The target is a Fis family transcriptional regulator from Burkholderiaceae, or possibly one domain of it: MNDQTATAFLRDVRHPLLALHRSVLAHLRTRHEAEFGPVSPGEFLQIVINGSAYRWLTPLSTLIAALDDVLDDDEATADARIAHARAVVDMFSAGTRDPVFAEQFLPLLQDSPDVAVANGQVAQLVRGVARA

The starting binder is a nanobody of 123 residues: EVKLVESGGGLVQPGGSLRLSCAASGGISSSSVAGWYRQTPGKQRDLVADITSDGTANYGDSVKGRFTISRDNTKNTVYLQMNSLKPEDTAVYYCARINPYFRGKPGGQWDYWGQGTQVTVSS

The site is largely helical, spanning target residues from Leu18 to Arg29, Pro41 to Ile49 and Arg55 to Asp69, plus Ser40 in a loop. The binder's CDR2 meets target Ser40 to Gly42, CDR1 and CDR3 share target Leu45, and CDR3 also reaches the other helical stretches. Numbering is sequential along each chain and follows no antibody scheme. All structures and binding effects here are computed, not measured.

Problem: What happens when the starting binder takes V33T in CDR1 and G108D in CDR3?

Solution: Predicted binding is reduced. Binder Val33 originally rests against target Leu45, while Gly108 only grazes target Asn50. The variant cannot be placed reliably, and neither mutation can be blamed alone.

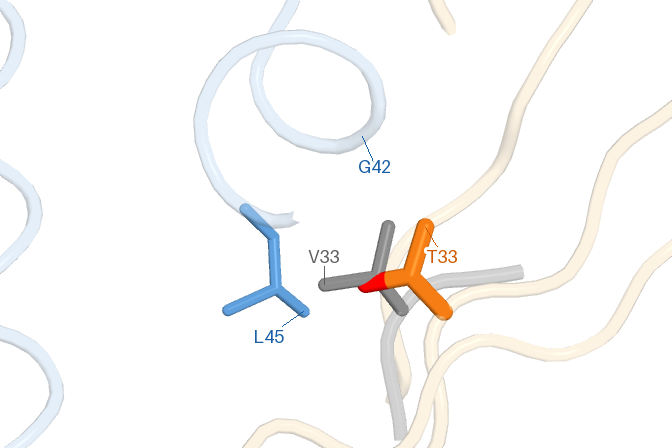
V33T is shown beside target Gly42 and Leu45, with the old side chain gray, the new one orange and target residues blue. Each close-up shows one of several predicted models, with close polar atoms joined by dashes; the discussion ignores those that don't recur across predictions.

Problem: How does the starting binder respond to S53G in CDR2?

Solution: The modelled interface deteriorates sharply. Binder Ser53 makes only marginal contact with target Arg22, which hardly explains why the variant has no dependable placement. Glycine may make the loop too flexible.

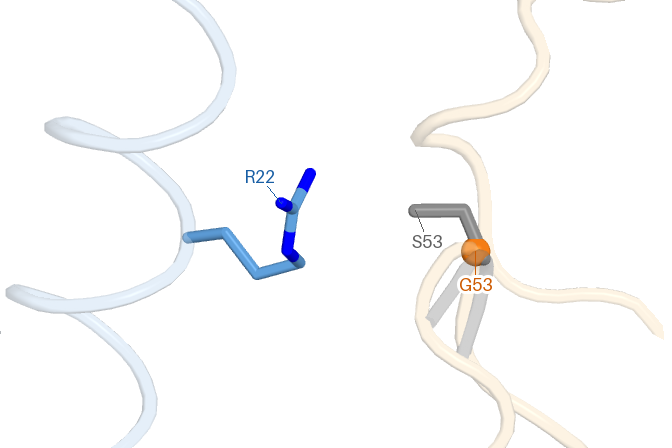
S53G is overlaid on the earlier pose near target Arg22.

Problem: What follows from pairing D50Y in CDR2 with I98M in CDR3?

Solution: Predicted binding is greatly reduced. Binder Asp50 hydrogen-bonds to target Ser40 and the backbone of Gly42, and binder Ile98 lies against target Leu45. A bulky tyrosine probably cannot reproduce those bonds, but the new arrangement is uncertain and methionine may contribute.

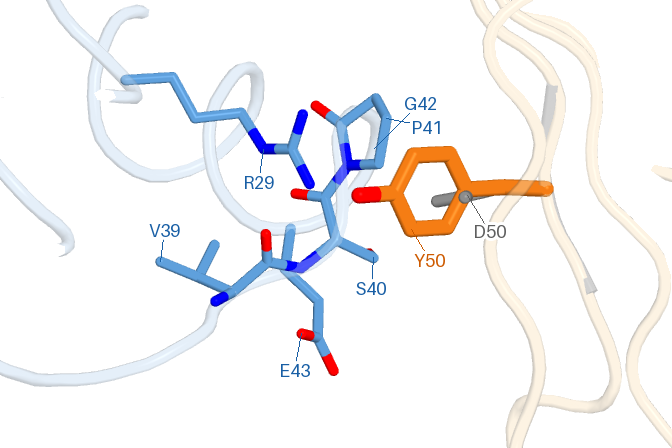
D50Y is overlaid on the earlier pose beside target Arg29 and Val39 to Glu43.

Problem: What does G108R do on its own?

Solution: Predicted binding is essentially unchanged, so the start remains the running best. Glycine's faint contact with target Asn50 gives way to an arginine with no consistent partner. Elsewhere, binder Lys105 gains contact with target Asp69, without a net benefit.

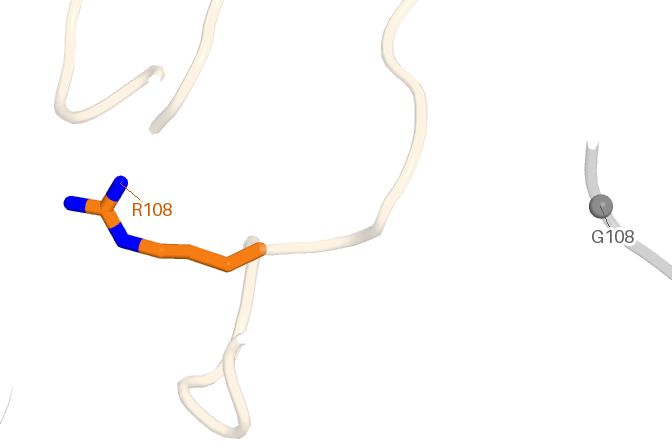
G108R is shown with the old binder laid onto the new pose and no target residue near enough to draw.

Problem: How do S31D in CDR1 and D111Q in CDR3 fare together?

Solution: The modelled interface improves, and this design becomes the running best. Binder Ser31 only brushes target Leu18, whereas Asp31 forms a salt bridge with target Arg22. Binder position 111 goes from having no lasting partner to skimming target Gln46 and Asn50. The new charge pair is a plausible explanation, though neither mutation is tested alone.

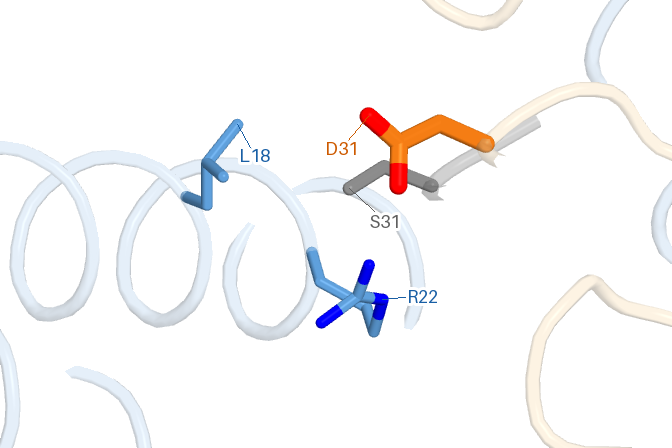
S31D is shown with target Leu18 and Arg22.

Problem: What if this running best takes D50L and the CDR3 mutation Y101S?

Solution: Predicted binding falls steeply, and no reliable complex emerges. Leucine's side chain cannot make the hydrogen bonds of binder Asp50. Serine lacks the broad ring that binder Tyr101 sets against target Leu18, His21, Ile64 and Ala65. Either loss could account for the result.

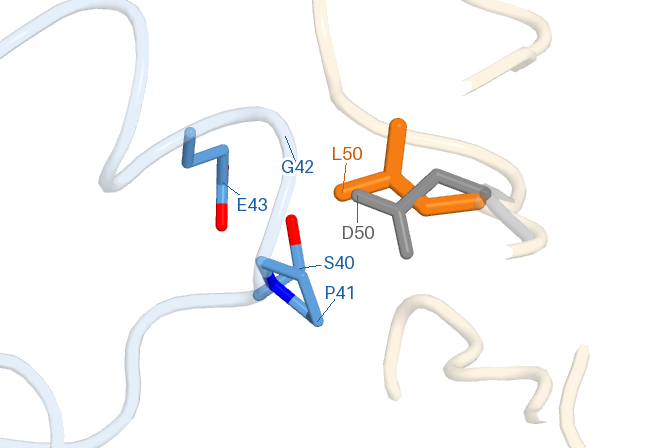
D50L is overlaid on the earlier pose beside target Ser40 to Glu43.

Problem: What comes of combining D50Y with Q111V?

Solution: The modelled interface deteriorates severely, leaving the binder's position uncertain. Binder Gln111 has only glancing contacts to lose, so disruption of the bonds from binder Asp50 to target Ser40 and Gly42 seems the likelier cause.

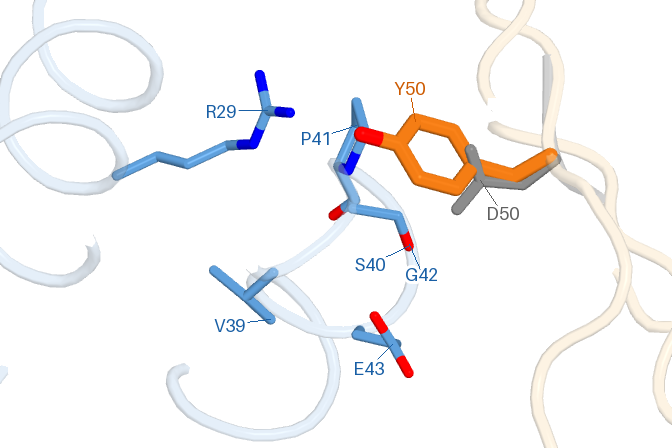
D50Y appears on the earlier pose with target Arg29 and Val39 to Glu43.

Problem: How does the binder fare with D50K and the CDR3 mutation P100A?

Solution: Predicted binding is much reduced, with no trustworthy pose. A long, positive lysine replaces the short acid that bonds to target Ser40 and Gly42, while alanine removes the proline ring lying against target Leu45. Their effects cannot be separated here.

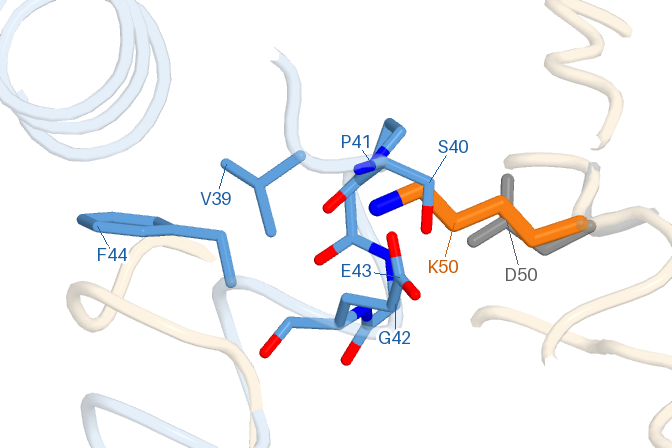
D50K is overlaid on the earlier pose beside target Val39 to Phe44.

Problem: What is the effect of V33L alone?

Solution: The modelled interface deteriorates greatly. In the running best, binder Val33 sits against target Gly42 and Leu45, but with leucine no convincing complex is found. Both side chains are hydrophobic, which suggests that size and shape matter in this spot.

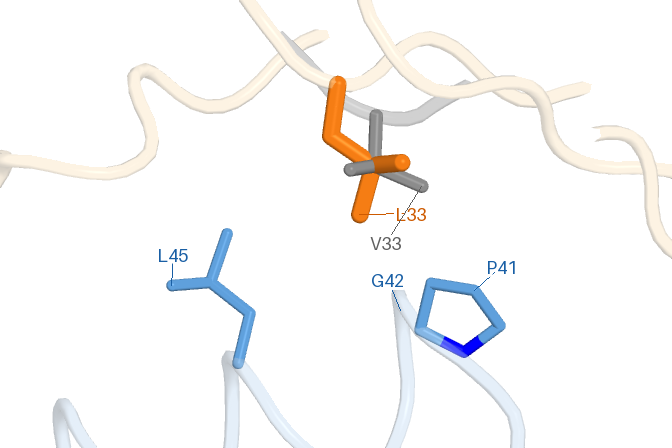
V33L is shown with target Pro41, Gly42 and Leu45.

Problem: What happens with D50G as the only mutation?

Solution: Predicted binding is sharply reduced, and the binder has no clear placement. Glycine removes the carboxylate that bonds to target Ser40 and Gly42 while adding no bulk. Crowding alone therefore cannot explain the results at binder position 50, whereas loss of those hydrogen bonds fits every replacement.

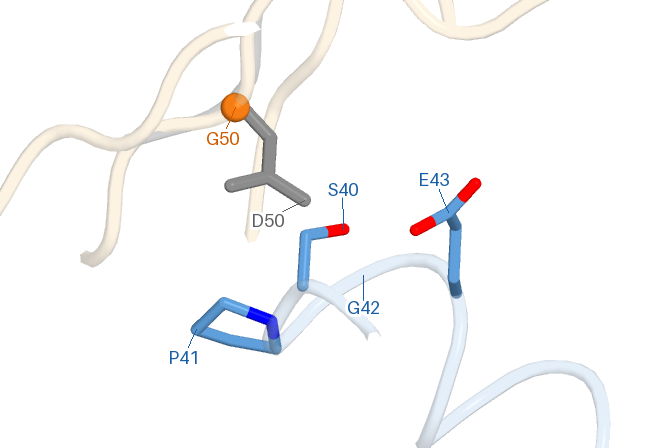
D50G is overlaid on the earlier pose beside target Ser40 to Glu43.

Problem: How does Y101R compare with the running best?

Solution: The modelled interface is far poorer, with no dependable pose. Binder Tyr101 lies on a mostly nonpolar patch formed by target Leu18, His21, Ile64 and Ala65. A flexible, charged arginine probably suits that surface less well than an aromatic ring.

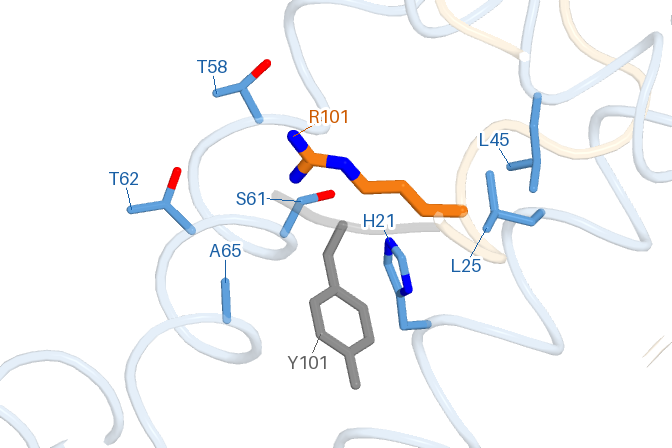
Y101R is overlaid on the earlier pose among target residues including His21, Ser61 and Ala65.

Problem: What does I98L do?

Solution: Predicted binding is improved, and I98L joins the running best. Binder Ile98 touches target Gly42, Leu45 and Gln46 at this stage, while Leu98 keeps only Gly42. Binder framework residue Leu47 also loses contact with target Glu43. These contacts do not explain the gain, though leucine's different branching may fit more comfortably.

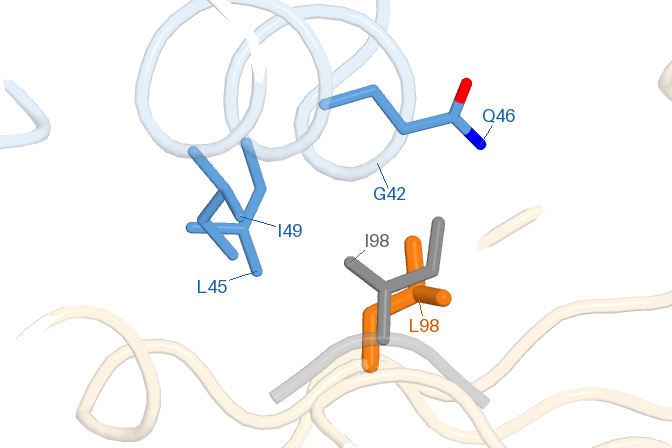
I98L is shown with target Gly42, Leu45, Gln46 and Ile49.

Problem: What follows from N58A in CDR2?

Solution: The modelled interface improves, so N58A is carried forward. Binder Asn58 contacts target Ser40 and Pro41, and the smaller alanine retains Ser40. Elsewhere, binder Asp54 now lies against target Arg22 and forms a salt bridge with it, and binder Arg103 gains a backbone hydrogen bond to target Thr62. Trimming the side chain may let the binder settle into these interactions.

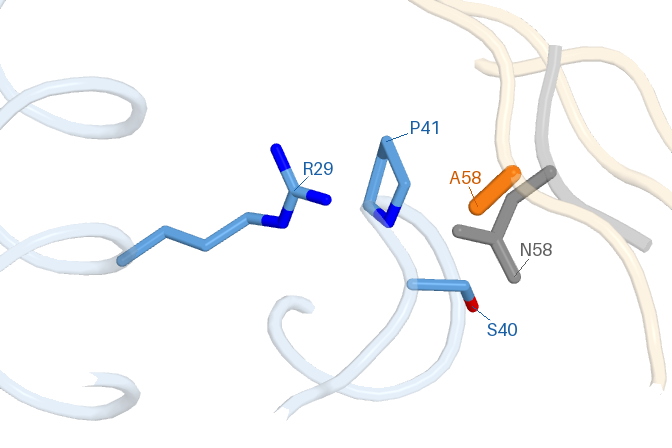
N58A is shown with target Arg29, Ser40 and Pro41.

Problem: How does the running best respond to G104R in CDR3?

Solution: Predicted binding stays about level, and the mutation is not kept. Binder position 104 trades a slight touch on target Thr62 for one on target Thr58. The newly gained interactions of binder Asp54 and Arg103 disappear at little apparent cost, a caution against crediting them with the whole effect of N58A.

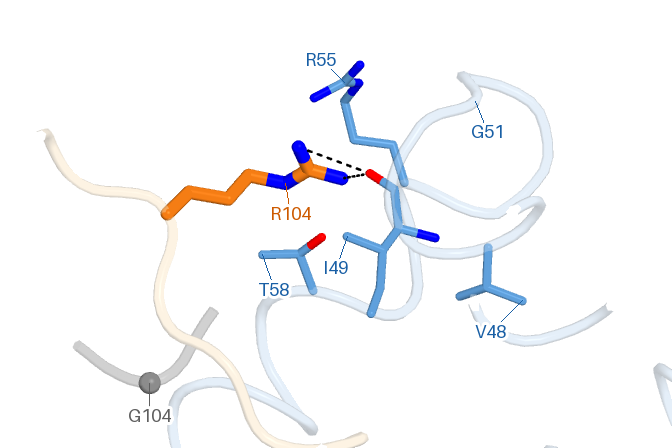
G104R is shown near target residues including Arg55 and Thr58, with the old binder laid onto the new pose.

Problem: What is the effect of P100D?

Solution: The modelled interface deteriorates. Binder Pro100 rests on target Leu45, while Asp100 also reaches target Leu25 and His21, making a backbone hydrogen bond to the latter. Binder Asp31 gains a salt bridge with target Arg14, but binder Val33 loses target Pro41 and binder Asp54 loses target Arg22. Placing a charge among leucines and giving up proline's rigidity may cost more than the added contacts return.

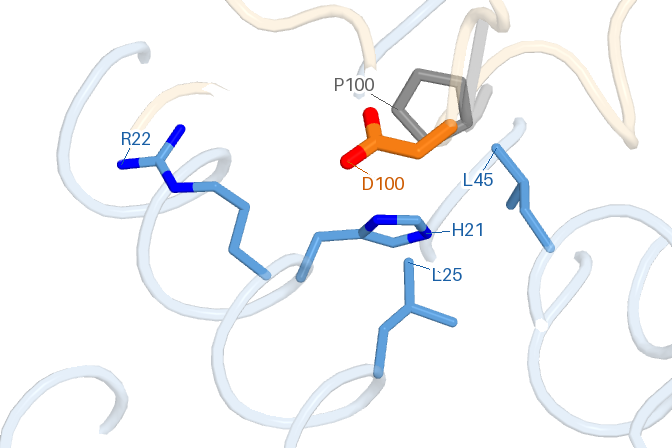
P100D is shown with target His21, Arg22, Leu25 and Leu45.

Problem: What happens with Y101K?

Solution: Predicted binding is heavily reduced. The ring that covers target Leu18, His21, Ile64 and Ala65 is gone, and the variant cannot be positioned with confidence. As with arginine and serine, the likely shortcoming is the lack of a broad aromatic face.

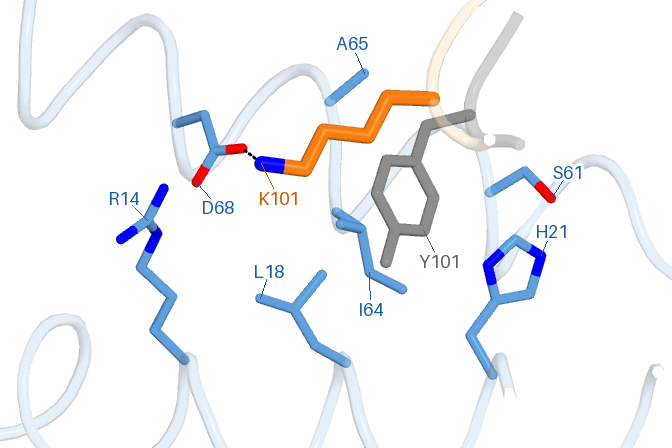
Y101K is shown among target residues including Leu18, His21, Ile64 and Ala65.

The best design overall carries S31D, N58A, I98L and D111Q, and its predicted binding is greatly improved over the start, with a confidently modelled interface. Its sequence is: EVKLVESGGGLVQPGGSLRLSCAASGGISSDSVAGWYRQTPGKQRDLVADITSDGTAAYGDSVKGRFTISRDNTKNTVYLQMNSLKPEDTAVYYCARLNPYFRGKPGGQWQYWGQGTQVTVSS

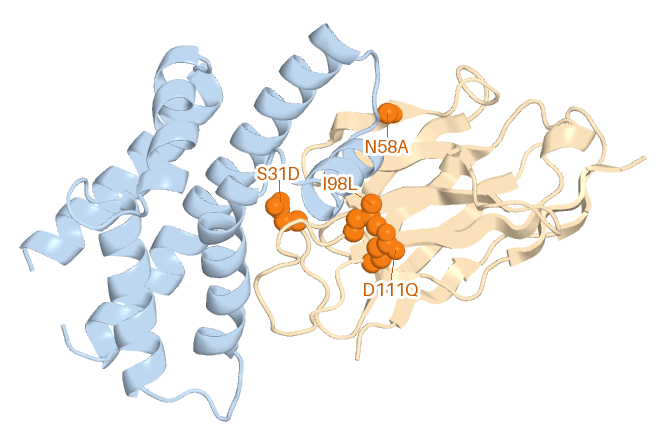
The whole final complex shows the target in pale blue and the binder in pale orange, with side chains that differ from the start as orange spheres.

For this target, the predictions favor a binder anchored by Asp50, a short acid that hydrogen-bonds to target Ser40 and Gly42, and Tyr101, an aromatic ring on target Leu18, His21, Ile64 and Ala65. Along target Ser40 to Leu45, they favor nonpolar binder side chains of particular shapes: Val33, Ala58, Leu98 and Pro100.

Around this core, the best model pairs binder Asp31 and Asp54 with target Arg22, and binder Lys105 with target Asp69, while binder Phe102 and Trp110 cover target Ile49. The separate worth of these contacts is untested, and the gain with Asp31 is seen only alongside Gln111.

The predictions argue against replacing binder Asp50, exchanging Tyr101 for a positive residue, enlarging Val33 to leucine, putting glycine at position 53 or placing an acid at position 100. Arginine at binder position 104 or 108 is tolerated but brings no predicted benefit.